Student: What surface does this minibinder cover on its target, a WHG domain-containing protein from Cyanophyceae?

Target: MMQFQLQPDDPQSASVIEESQNFFKVVLDSQDLTKTKLIDIMRMANAAIVGFITLEQSGLLTLSRSTDESFEVMLDALFVGIEYIRTN

Starting binder: SEEEEEARELGRRVLALILRARRRQAEFAIEEADKFEDEEEFKEAAFEAALDFFYELLDENGISEEEADSIVGGDDILSGFEAFFEILMAAQ

Computed backbone of the complex, before any changes:
């Protein structure tokens, strides 16, 4: 129904990407990360959240397990991973 | 220091709530899209649903708006939800 496409060479798409990156930079500033760790964590967090939501909304999470519970497990694992990366 | 540890803990808590609210934003988009003819009205409604849910989560988790602002200011929260919605729509 709504039609919006991100295109790498479109200035509007670049602005959306920069805003998303800025958000994570601001929120993750609390984690005292090196630049490399920040980049890796942003990529991990985005992949996890966009991937889960996209699969869920496409009806592809069909196994007999609450998606609410799986989402919470994913968040738990994400934050364990963030702290591991921060300290290693 | 104790202040640094508290900020790290608060940051993780706030980020977790934002990610839950982004999931709500996506749910709104699927459940409510056919109720809007105007694209801007739809985007604003989805944004408001996510923002309302985020503030409900802050309250439920005992995080004041002032505490949340120390992690991510209001303008950055707003632009973050808007950018995420555009990214999510493009990924569909």
């Amino acid at each position: 129904m709504m039609q919006f496409q991100l295109q790498p060479d479109d200035p509007q798409s670049a602005s959306v990407i920069e805003e998303s990156q800025n958000f994570f930079k601001v929120v993750l500033d609390s984690q005292d990360l090196t630049k490399t760790k920040l980049i890796d964590i942003m990529r991990m967090a985005n992949a996890a959240i966009v991937g889960f939501i996209t699969l869920e909304q496409s009806g592809l999470l069909t196994l007999s397990r609450s998606t609410d519970e799986s989402f919470e497990v994913m968040l738990d694992a994400l934050f364990v991973g963030i702290e591991y990366i921060r300290t290693n | 220091s104790e202040e640094e540890e508290e900020a790290r803990e608060l940051g993780r808590r706030v980020l977790a709530l934002i990610l839950r609210a982004r999931r709500r934003q996506a749910e709104f988009a699927i459940e409510e899209a056919d109720k809007f003819e105007d694209e801007e009205e739809f985007k604003e409604a989805a944004f408001e649903a996510a923002l309302d849910f985020f503030y409900e989560l802050l309250d439920e988790n005992g995080i004041s708006e002032e505490e949340a602002d120390s992690i991510v200011g209001g303008d950055d929260i707003l632009s973050g939800f808007e950018a995420f919605f555009e990214i999510l729509m493009a990924a569909q």

Tutor: It covers a largely hydrophobic, helical face with polar and charged edges, mainly using its first and fourth helices. The structures and binding effects, however reasonable, are computed rather than measured.

Student: Binder Ile30, in helix 1, rests against target Gln57. What does I30K do?

Tutor: Predicted affinity is about the same, so the edit is dropped. Lysine adds a hydrogen bond to that glutamine's backbone, without evident benefit in this design.

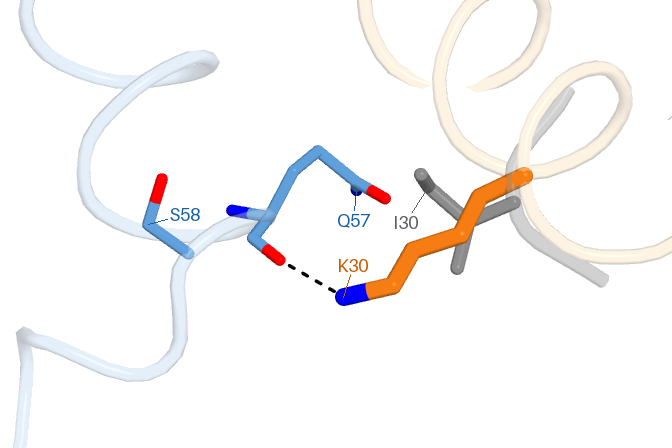
I30K beside target Gln57 and Ser58, with the old side chain gray, the new one orange and target residues blue. Only one of the repeated predictions is pictured each time, with dashes for its possible hydrogen bonds; the description keeps to bonds found in a majority of the models.

Student: How about L15I with E86L? The leucine touches target Val27 and Phe79, and the helix 4 glutamate touches target Val16.

Tutor: The design ranks worse. The new side chains add target Leu28 and Phe4, respectively, but binder Arg12 loses its hydrogen bond to target Gln31 and salt bridge to Glu83. Those losses may outweigh the extra packing.

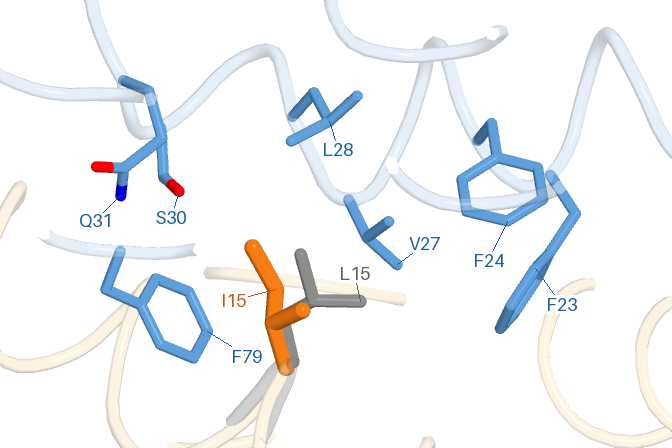
L15I among target Val27, Leu28 and Phe79.

Student: In helix 1, binder Leu19 meets target Ile49 and Leu75, while binder Arg20 touches Leu75 and pairs with target Glu72. What follows from L19V and R20F?

Tutor: Predicted affinity is far lower. Both new residues reach target Phe71, but the salt bridges to target Glu72 and Glu83 disappear. Hydrophobic contact seems a poor substitute, though neither edit is isolated.

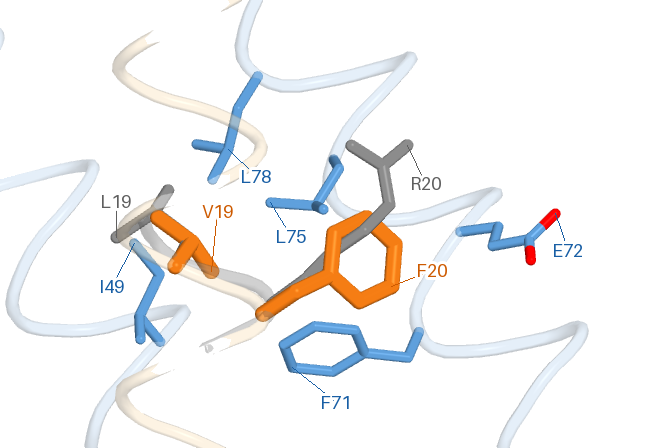
L19V and R20F near target Ile49, Phe71, Glu72 and Leu75.

Student: And F84Q, where the helix 4 phenylalanine lies against target Ile53?

Tutor: It outperforms the start in silico and becomes the best design so far. Glutamine hydrogen-bonds to target Ser20, including its backbone, and contacts Phe23 and Phe24. Binder helix 2 also gains contact with target Phe4. The amide probably helps by satisfying polar groups amid hydrophobic surroundings.

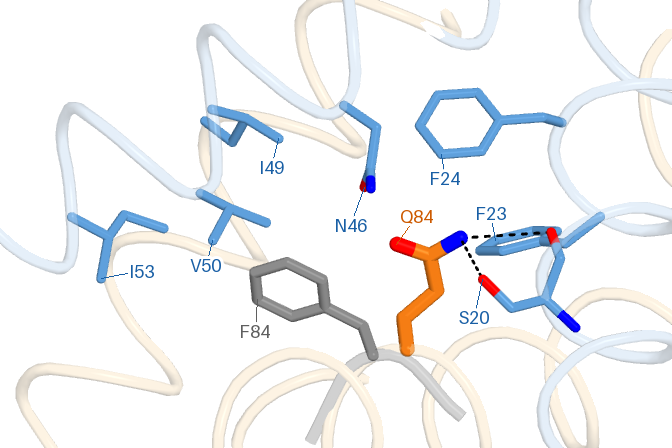
F84Q among target Ser20, Phe23, Phe24 and Ile53.

Student: Nearby, binder Phe81 only grazes target Phe23. What about F81Y?

Tutor: The modelled interaction gets weaker. Tyrosine stays just as marginal, while binder Gln84 loses its bond to the target backbone. The added hydroxyl may disturb how helix 4 sits.

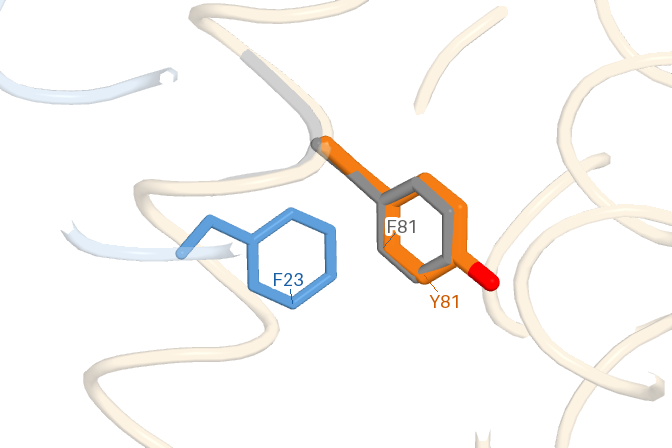
F81Y beside target Phe23.

Student: Binder Arg23 bridges to target Glu56 and Asp68, hydrogen-bonds to Thr67 and touches Ile53 and Phe71. Binder Ile71, in helix 3, meets target Val27. How do R23E and I71W fare?

Tutor: They rank far worse, with no reliable pose from which to read contacts. Glutamate facing two acids plausibly causes repulsion, but the bulky tryptophan could contribute.

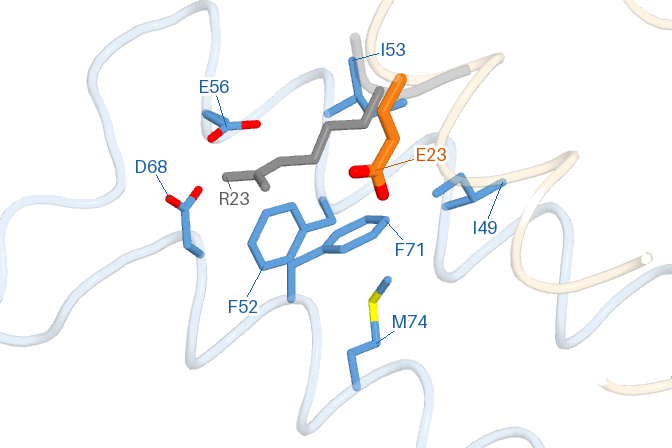
R23E laid onto the earlier design's pose, near target Glu56 and Asp68.

Student: What about F36Y, at a loop residue that brushes target Met2?

Tutor: The ranking hardly moves, and phenylalanine stays. Tyrosine makes equally little contact, probably too little to matter.

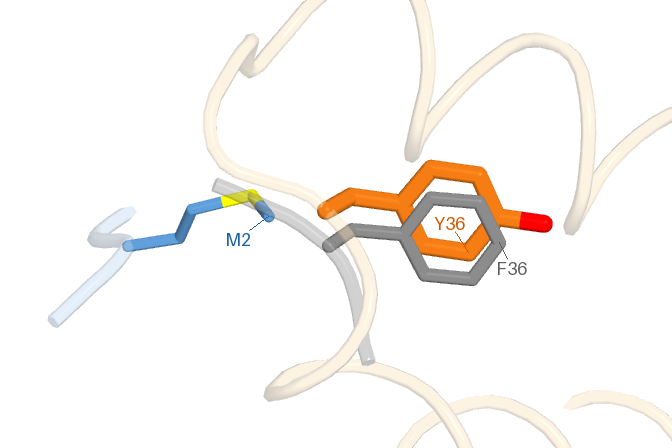
F36Y near target Met2.

Student: Back at binder Phe81, on the fringe of target Phe23, what does F81E do?

Tutor: It underperforms by a wide margin in silico. Glutamate gains nothing, and contacts with target Phe4 and Val26 are lost elsewhere. Since tyrosine also ranks worse, this position may need a nonpolar side chain to support the binder's own packing.

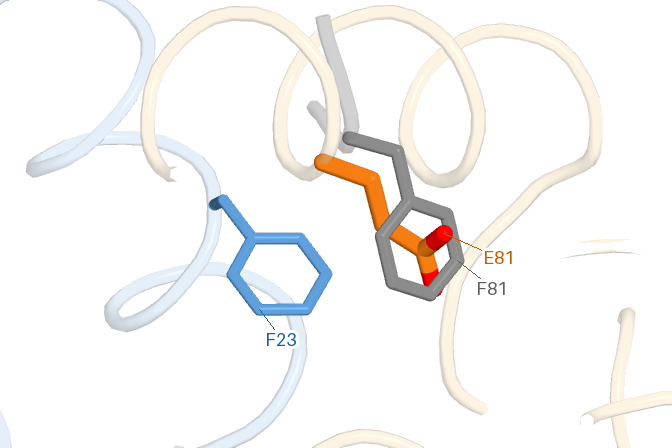
F81E beside target Phe23.

Student: Binder Leu88 touches target Val50 and Ile53, and the binder's terminal Gln92 touches target Thr54. What happens with L88M and Q92G?

Tutor: Predicted affinity is lower. Methionine keeps only Ile53, glycine merely skims target Gln3, and binder Gln84 loses its bond to the target backbone. Looser packing from either edit could be responsible.

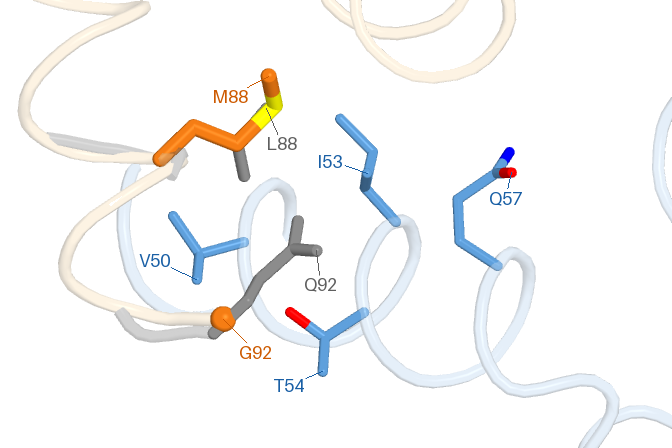
L88M and Q92G near target Val50, Ile53 and Thr54.

Student: What does I30K do with binder Gln84 present? The isoleucine now touches target Met1 and Gln57.

Tutor: This design ranks better and becomes the best design so far. Lysine again bonds to the Gln57 backbone, and binder Asp76 gains a hydrogen bond to target Asn22. The same edit is neutral in the starting design, so its value appears to depend on F84Q.

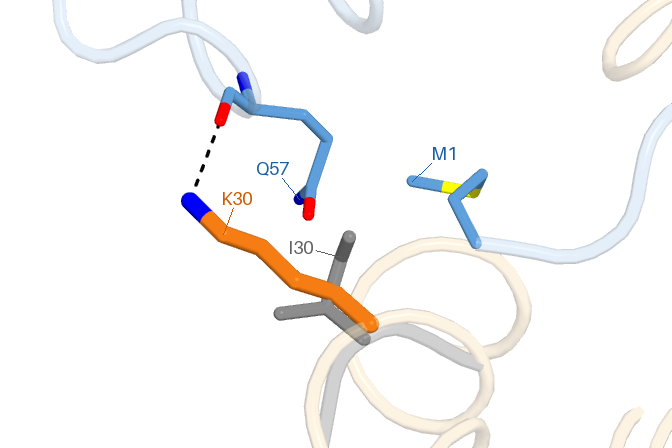
I30K with target Met1 and Gln57.

Student: How about R8Q and G80A? The helix 1 arginine contacts target Gln31 and the like-charged Arg86, while the helix 4 glycine hardly reaches target Phe23.

Tutor: The modelled interaction weakens. Glutamine keeps the backbone hydrogen bond to Gln31 and alanine meets Phe23, but binder Phe81 loses that ring and binder Asp76 loses its hydrogen bond. These losses may outweigh any relief from repulsion.

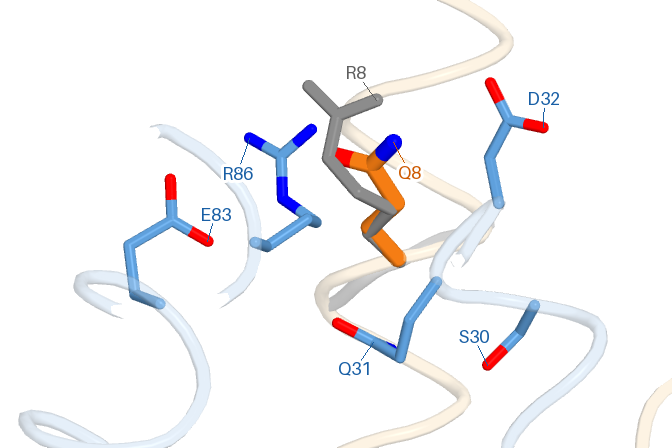
R8Q near target Gln31 and Arg86.

Student: Binder Glu39, in helix 2, leans on target Met2. What about E39S?

Tutor: Predicted affinity is essentially unchanged, so glutamate remains. Serine almost loses Met2, suggesting that this contact contributes little.

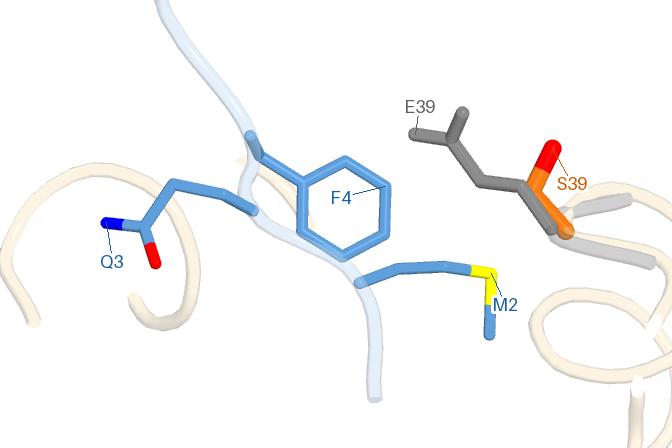
E39S beside target Met2, Gln3 and Phe4.

Student: And L15G with I77V? The leucine covers target Val27 and Phe79, and the helix 4 isoleucine grazes target Phe23.

Tutor: The pair underperforms in silico. Glycine scarcely reaches the leucine's partners, and valine only brushes target Val26. Despite new contacts elsewhere, removing a large hydrophobic side chain is a likely cost.

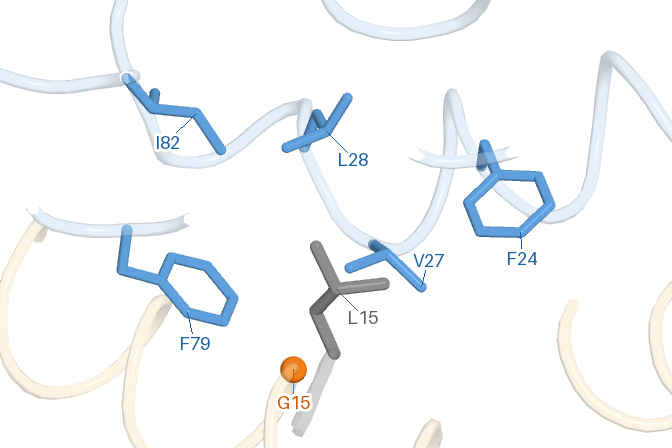
L15G among target Phe24, Val27 and Phe79.

Student: Binder Ala16 touches target Phe79, while binder Phe85 lightly meets target Phe4. What do A16L and F85I give?

Tutor: A much weaker modelled interaction. Leucine adds target Leu75, isoleucine has no consistent target contact, and binder helix 2 loses contacts with target Met2 and Phe4. Either crowding at helix 1 or altered packing around helix 4 might explain it.

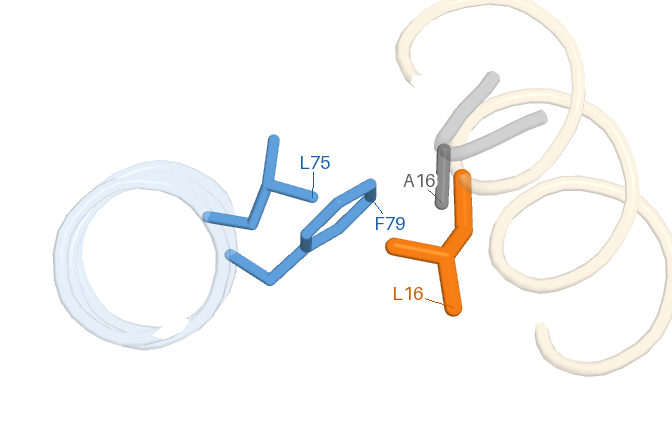
A16L beside target Leu75 and Phe79.

Student: Binder Glu86 lies against target Phe4 and Val16. How does E86V fare?

Tutor: It ranks about level and is not kept. Valine holds both contacts and adds target Leu6, so extra hydrophobic contact here seems to offer little.

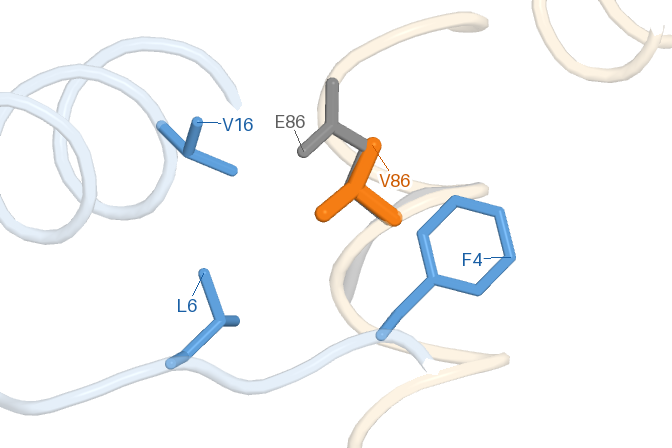
E86V among target Phe4, Leu6 and Val16.

Student: What about A16G with V72L? The alanine meets target Phe79, and the helix 3 valine meets target Phe23, Val26 and Val27.

Tutor: Predicted affinity is higher, making this the best design so far. Glycine only skims target Leu75 and Phe79, and leucine retains just Val26. These sparser contacts don't explain the gain, and neither edit can take the credit alone.

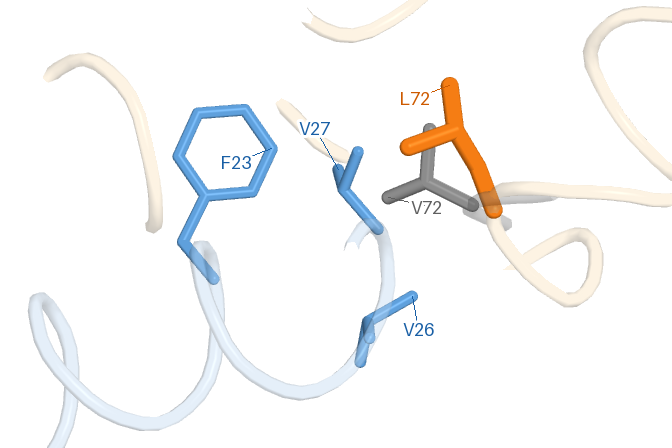
V72L near target Phe23, Val26 and Val27.

Student: Binder Arg22 touches target Ile49, and binder Leu88 still covers target Val50 and Ile53. What comes of R22K and L88W?

Tutor: The design ranks worse. Lysine keeps Ile49, while tryptophan trades Val50 for target Gln57 and a hydrogen bond to Thr54. Binder helix 2 loses target Phe4, and binder Leu72 loses target Val26, perhaps because the large ring shifts the fit.

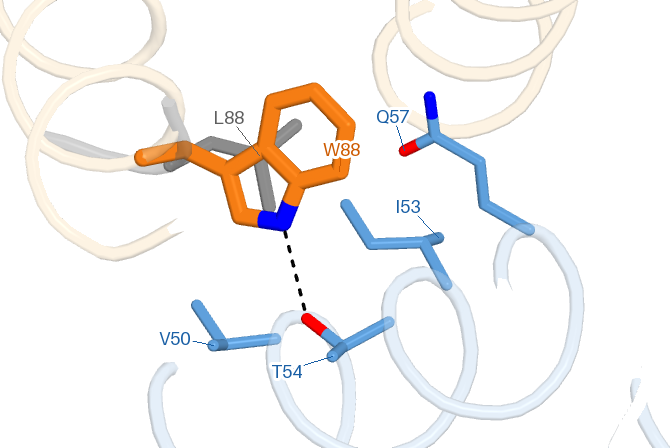
L88W among target Val50, Ile53, Thr54 and Gln57.

Student: Which design is best overall?

Tutor: The one carrying F84Q, I30K, A16G and V72L. It ranks far better than the start, with a confidently predicted interface.

Final binder: SEEEEEARELGRRVLGLILRARRRQAEFAKEEADKFEDEEEFKEAAFEAALDFFYELLDENGISEEEADSILGGDDILSGFEAQFEILMAAQ

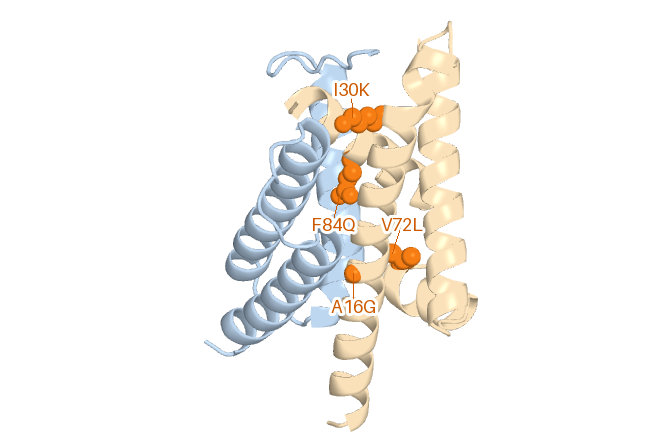
The final complex, with the target pale blue, the binder pale orange and side chains that differ from the start as orange spheres.

Student: So what does this target want from a binder?

Tutor: The predictions favor a hydrophobic center, with binder Leu15, Leu19 and Leu88 covering target Val27, Phe79, Ile49, Leu75, Val50 and Ile53. Around it, they favor positive charge: binder Arg12 facing target Glu83, Arg20 facing Glu72, and Arg23 facing Glu56 and Asp68. That evidence comes from contacts and paired edits.

Single edits support binder Gln84 for hydrogen bonding to target Ser20, binder Lys30 for the target's Gln57 backbone once Gln84 is present, and phenylalanine at binder position 81. Binder Gly16 and Leu72 are favored together, while positions 36, 39 and 86 tolerate the substitutions tried.

The predictions argue against polarity at binder position 81 and, less directly, against removing the salt bridges, stripping the side chain from position 15, or adding bulk at 16 or 88. A new local contact is often a poor trade when established contacts are lost elsewhere.